The starting design is an 89-residue helical minibinder aimed at an AsnC family transcriptional regulator from Alphaproteobacteria. Nothing here is measured experimentally: structures and binding effects alike are computed predictions.

Target sequence: METQTLSEPDRALLRQIQRDCTLPVKDLAEAVGMSPSTAWRRMQDFERQGLIRARVALLDAQALGLDVTMQVSVNIRSQTEEGRAAFERFVRVEDAVQRCLAVTGEQDYILLVRMRDVAAFERFLMERLLAHPSVASAHSQLVLREVKSGPALPV

Starting binder sequence: SIMREKYLNLLAVIEREAPAEDYQKFLNFLAGFFKNHPSYDPLRKEVEAFLAKGETDAKKQQAFLQRLFVKFKVYVEKSEAEEAAAARQ

Predicted complex (target, then binder):
């Protein structure tokens, strides 16, 4: 996908939609100084190009009773593509794993895991994660507070 | 081991001044953690008794965790010795 240079009105539109994606196009256009027809076209372009990936609701983990959040650092036994792909397939189907990053440094992956309680996390760790053939080791840290989190990108 | 990891996590928490919210979060975690590990029941009971007091003073929470840390170390060392002995059988 080729990236086009974004004008300042384009950037203003994107900033607005990141805060509230439910605003009518007319209101977005007025806020950034575009005609409604121009704003509508730009939004369609953003979607077609994949710049707008999705429109979703953000839920509160505590309200759902997900009281334990763990950051888990994982090392894989083998750096072969087969070993990495097997681990990544496993992670993709685990609903409790909200995020998985392949990273540089001494760890291979960093996971963000959401669980109802400590017992659930320990079962996942022992019976699922450490039991996986690709996993050599895992280290976990309790997330005490999410000081800043959210999907907004700097535009 | 998982136990040593949590013991080290506890060490990191008590080495700094933190808001009461952080200590409360870790106290709640430890209660749940020890509940799933019966050989640590005396530590679980101490944490639950402290939680029942409803303490909100960060310094008092930290002082409790510092005392718990000393006891936790003994339990972790015992658990590791037992695991090493079992692995040789």

The binder's first two helices lie across a site made of a helix, strands and a loop. From helix 1, Glu5, Lys6 and Asn9 hydrogen-bond to the strand backbone at target Ser140. Helix 2 runs from the target's loop residues Leu144 and Arg145, over nonpolar Leu142, Met70 and Val118, to Glu122 on the target helix. Each design is compared with the baseline, meaning the best design so far.

The first design combines Asp22→Gln and Asn36→Leu, and the modelled interaction gets weaker. In the baseline, these helix 2 residues make polar links at opposite ends of the site: Asp22 forms a salt bridge with target Arg145, and Asn36 hydrogen-bonds to target Glu122. Glutamine lacks the charge, and a leucine side chain cannot hydrogen-bond. Either loss could matter, but the variant's placement is too uncertain to show its contacts.

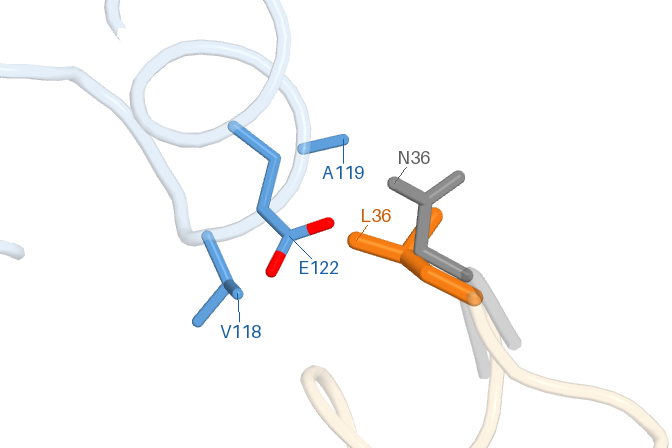
Asn36→Leu near target Val118, Ala119 and Glu122, with the old side chain in gray, the new one in orange and target residues in blue. Only one of the repeated predictions is pictured each time, with dashes for its possible hydrogen bonds; the description keeps to bonds found in a majority of the models.

Glu21→Asp together with Gly32→Asn is predicted to destabilize the complex greatly. Binder Glu21 rests against target Arg145, while Gly32 only grazes target Val118. A shorter acid may reach the arginine less well, and a side chain in place of glycine may crowd the interface. Without a reliable model of the bound variant, both ideas remain conjecture.

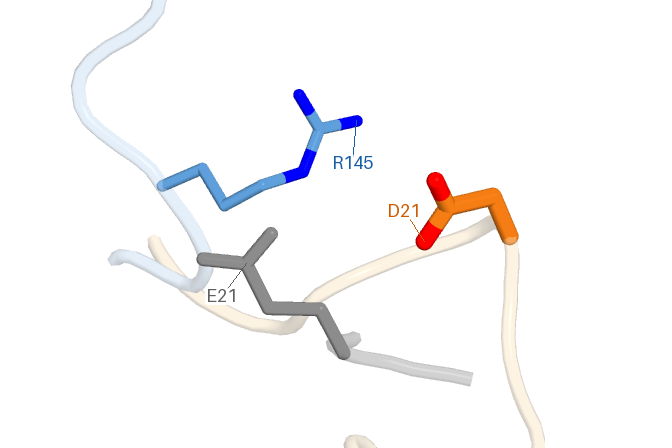
Glu21→Asp beside target Arg145, with the variant overlaid on the baseline's pose.

With Ile2→Tyr, the modelled interaction becomes much stronger. Isoleucine, near the start of helix 1, hardly reaches target Glu122 and Leu125. Tyrosine lies against both, touches target Met126 and hydrogen-bonds to Glu122. Its larger ring probably covers surface that isoleucine leaves open, outweighing the loss of packing between binder Glu5 and target Ser140. This design becomes the baseline.

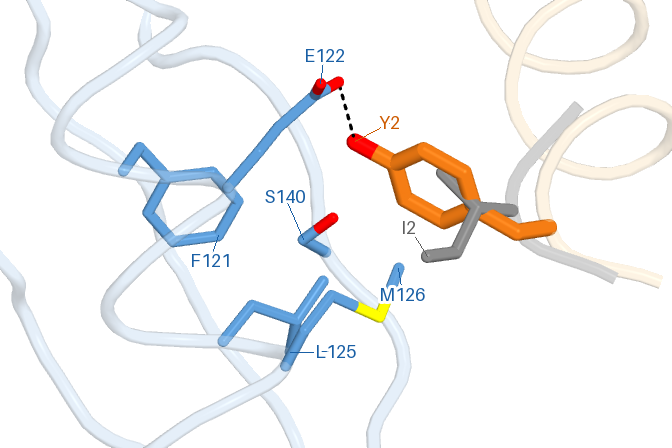
Ile2→Tyr among target Phe121, Glu122, Leu125, Met126 and Ser140.

Next come Phe26→Ile and Phe33→Leu in helix 2, a pair predicted to stabilize the complex. Phe26 contacts target Leu142 and Leu144, whereas isoleucine keeps only Leu144. Phe33 merely brushes target Val118 and Glu122 in this baseline, and leucine settles against Val118. Elsewhere, binder Val13 gains contact with target Leu144, and Tyr2 loses target Met126. Smaller nonpolar side chains may let the helices seat better, though neither substitution can be credited alone. Both join Tyr2 in the baseline.

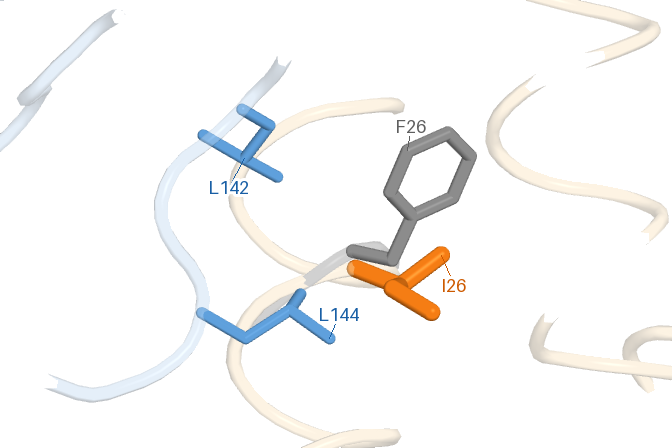
Phe26→Ile next to target Leu142 and Leu144.

Pairing Tyr2→Phe with Ala84→Glu leaves the modelled interaction about the same. Phenylalanine gives up the hydrogen bond to target Glu122, but still lies against Glu122 and Leu125 and adds target Phe121. Binder position 84, in helix 4, has no lasting contact with the target in either form. The ring at position 2 thus seems to matter more than its hydroxyl. The baseline keeps tyrosine.

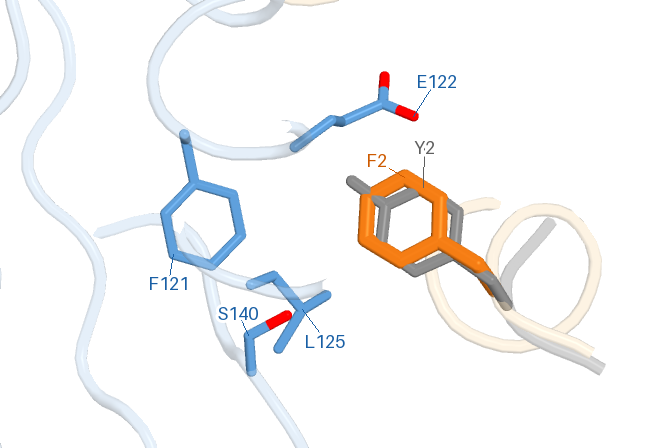
Tyr2→Phe with target Phe121, Glu122, Leu125 and Ser140.

Lys25→Trp makes the modelled interaction much weaker. In the baseline, this helix 2 lysine lies along target Leu142 and Leu144, a reminder that lysine offers a flexible hydrocarbon chain as well as a charge. A broad, rigid indole may not fit the same space. The variant has no dependable bound arrangement, so crowding is only an inference.

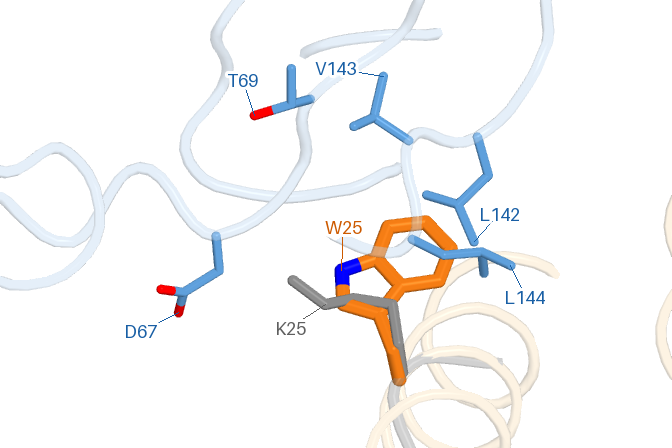
Lys25→Trp superimposed on the baseline's pose, near target Asp67, Thr69, Leu142, Val143 and Leu144.

In helix 1, Leu10→Tyr is predicted to destabilize the complex. Leucine makes only glancing contact with target Leu142. Tyrosine presses against that residue, but binder Leu33 loses its contact with target Val118. The larger ring may shift the binder, so that a local gain costs packing on the other helix.

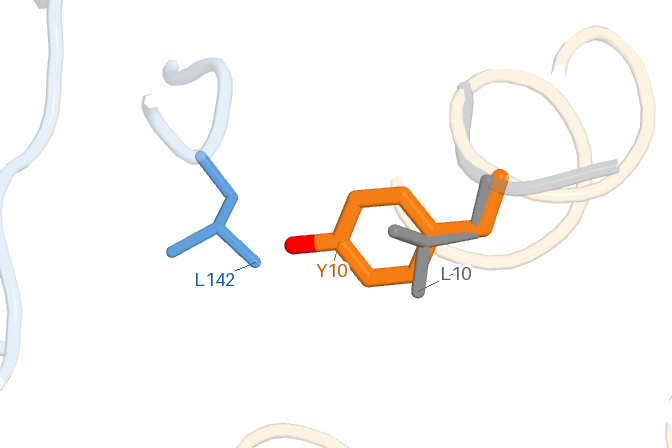
Leu10→Tyr beside target Leu142.

When Leu10→Glu is combined with Glu21→Met, the modelled interaction weakens sharply. The first substitution puts a charge where leucine skims nonpolar target Leu142, and the second removes an acid lying against target Arg145. Both are plausible chemical mismatches, but the variant cannot be placed with confidence and their effects cannot be separated.

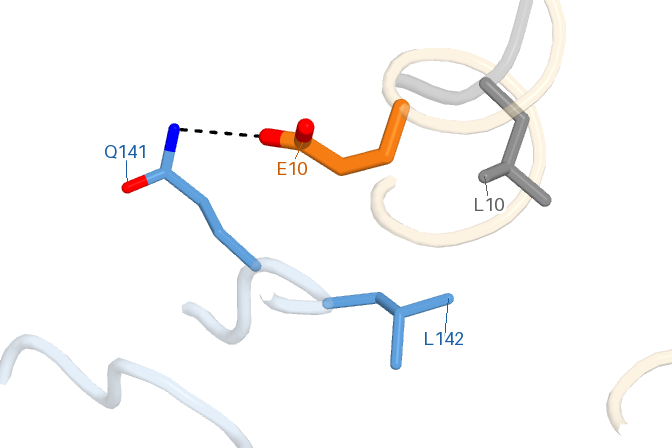
Leu10→Glu near target Gln141 and Leu142.

The single substitution Tyr2→Ser gives a weaker modelled interaction. Tyrosine's hydrogen bond to target Glu122 and its packing against Glu122 and Leu125 vanish, and serine finds no stable partner. Binder Lys6 trades its hydrogen bonds with target Ser140 for a salt bridge with Glu122, while binder Phe29 loses target Met70. A hydroxyl on a short side chain apparently cannot stand in for the ring.

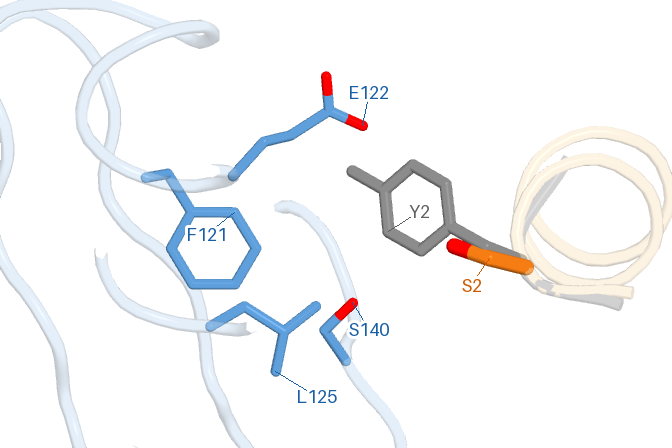
Tyr2→Ser with target Phe121, Glu122, Leu125 and Ser140.

A design carrying Glu21→Phe and Phe29→Tyr is predicted to destabilize the complex severely. In the baseline, Glu21 meets target Arg145, and Phe29 sits on target Met70, Val118 and Leu142. One substitution removes a negative charge beside the arginine, and the other brings a hydroxyl to a nonpolar patch. No trustworthy bound structure emerges, and this design alone cannot say which matters more.

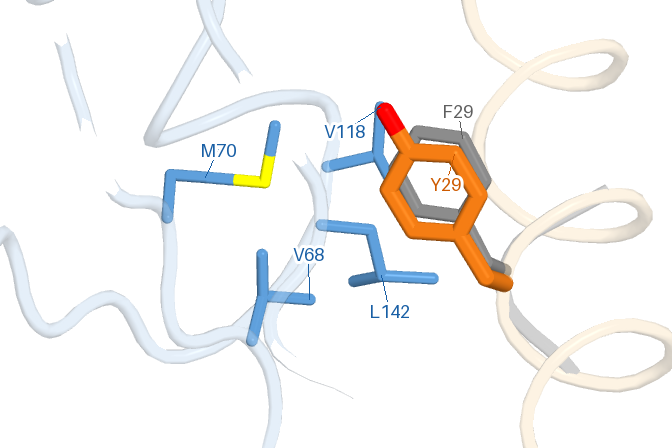
Phe29→Tyr overlaid on the baseline's pose, among target Val68, Met70, Val118 and Leu142.

Tyr2→Phe returns alongside Phe50→Tyr, and the predicted stability of the complex is essentially unchanged. Phe2 again exchanges the hydrogen bond to target Glu122 for contact with target Phe121, keeping its other packing. Position 50, in helix 3, does not engage the target before or after. Binder Phe29 loses target Met70 with no evident net cost. The result supports the view that either ring serves at position 2.

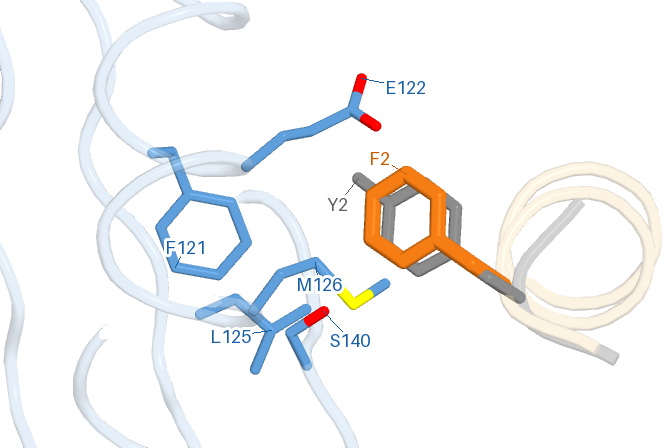
Tyr2→Phe among target Phe121, Glu122, Leu125, Met126 and Ser140.

With Phe29→Tyr on its own, the modelled interaction holds roughly level. Tyrosine retains target Val118 and Leu142 but loses Met70, and binder Glu5 gives up its hydrogen bond to the backbone of target Ser140. Since the hydroxyl is tolerated here, the earlier large loss probably arises from Glu21→Phe or from the combination. Phenylalanine stays in the baseline.

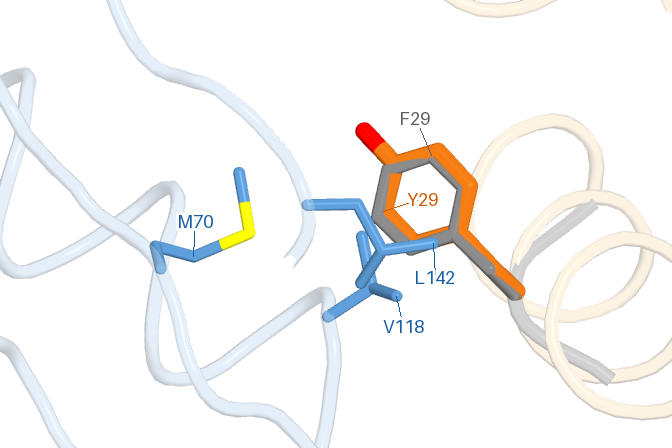
Phe29→Tyr with target Met70, Val118 and Leu142.

At the end of helix 2, Asn36→Trp is predicted to destabilize the complex by a wide margin. Asparagine touches target Ala119 and hydrogen-bonds to Glu122. Tryptophan keeps both interactions and adds packing against target Glu122 and Arg123, so the contacts do not explain the result. A bulky ring might hinder hydration of these charged residues, but that is speculation.

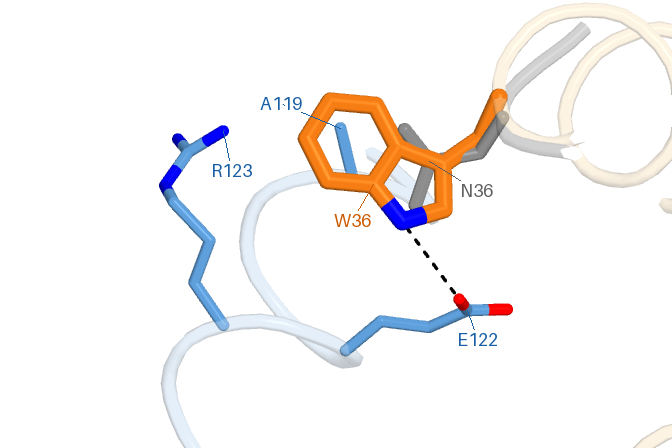
Asn36→Trp near target Ala119, Glu122 and Arg123.

Tyr2→Trp and Glu5→Leu together yield a far weaker modelled interaction. Tryptophan preserves the hydrogen bond to target Glu122 and the packing against Glu122 and Leu125, and adds target Phe121. Leucine, however, loses Glu5's contact with target His139 and its hydrogen bonds to His139 and the Ser140 backbone. Binder Asn9 also lets go of that backbone. The lost polar links make position 5 the likelier cause, although neither substitution is tested alone.

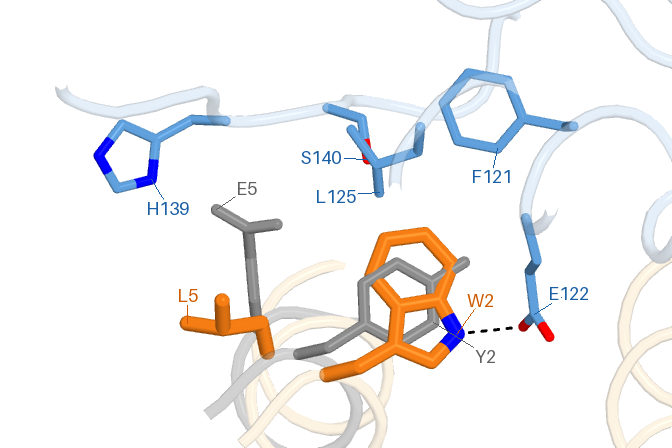
Tyr2→Trp and Glu5→Leu with target Phe121, Glu122, Leu125, His139 and Ser140.

Asn9→His makes no appreciable difference to the modelled interaction. Histidine hydrogen-bonds to the backbone of target Ser140, just as asparagine does. This helix 1 position appears to accept a different shape when the polar link is preserved. The baseline retains asparagine.

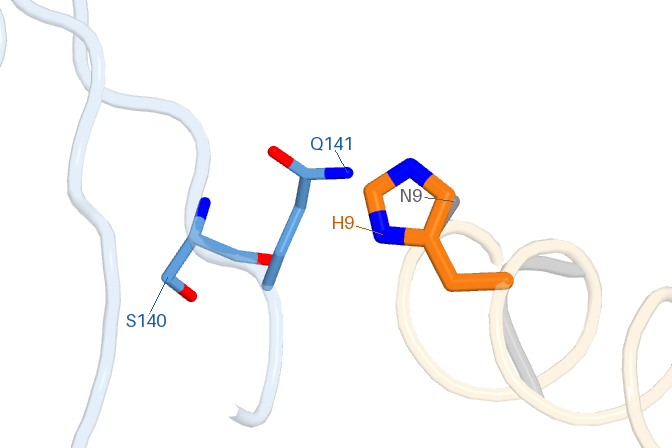
Asn9→His beside target Ser140 and Gln141.

After Gln24→Leu, the complex is predicted to be about as stable as before. Although position 24 lies in helix 2 next to Lys25, neither glutamine nor leucine makes sustained contact with the target. That probably explains why exchanging a polar side chain for a nonpolar one matters so little, and the substitution is not kept.

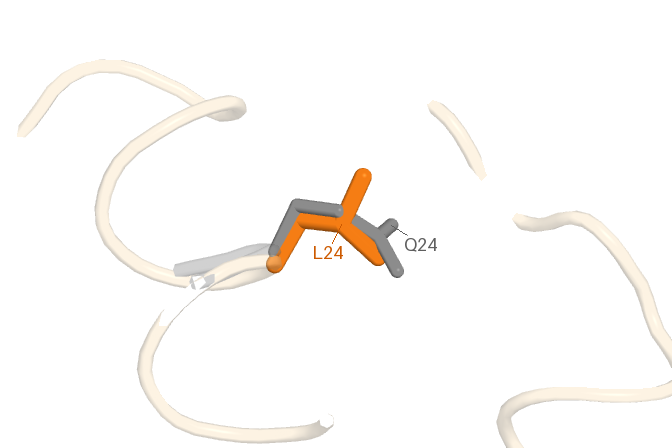
Gln24→Leu, with no target residue near enough to be drawn.

The best design overall carries Ile2→Tyr, Phe26→Ile and Phe33→Leu. Its modelled interaction is much stronger than that of the starting design, and its interface is predicted with confidence.

Final binder sequence: SYMREKYLNLLAVIEREAPAEDYQKILNFLAGLFKNHPSYDPLRKEVEAFLAKGETDAKKQQAFLQRLFVKFKVYVEKSEAEEAAAARQ

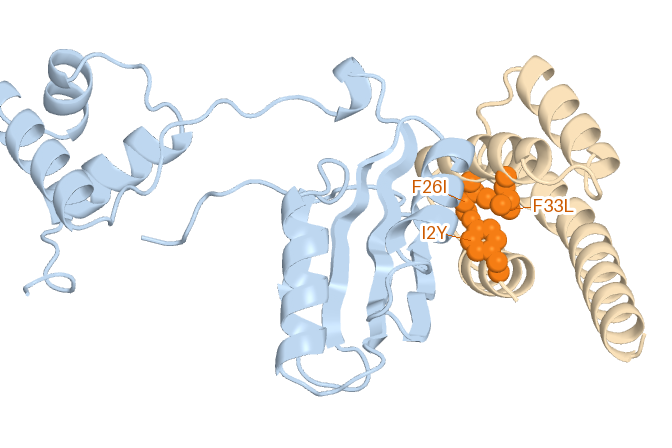
The whole final complex, with the target in pale blue, the binder in pale orange and the substituted side chains Tyr2, Ile26 and Leu33 as orange spheres.

Against this target, the predictions favor an aromatic ring at binder position 2, either tyrosine or phenylalanine, lying against target Glu122 and Leu125. Further along helix 1, they favor polar side chains that hydrogen-bond to the target strand at His139 and Ser140: Glu5, Lys6, and asparagine or histidine at position 9.

For the target's nonpolar patch of Met70, Val118, Leu142 and Leu144, the preferred binder surface has phenylalanine or tyrosine at position 29, the Ile26 and Leu33 pair, Val13 and the slender chain of Lys25. Polar residues flank this core, with binder Glu21 and Asp22 facing target Arg145, and binder Asn36 and His37 hydrogen-bonding to target Glu122. The case for the two acids is less direct, since they change only alongside other substitutions.

The predictions argue against serine at position 2, tyrosine at position 10 and tryptophan at position 25 or 36. With less certainty, they also discourage a negative charge at position 10 and a nonpolar residue at position 5. Added bulk is favored at position 2, but elsewhere extra contact is no guarantee of a stronger modelled interaction.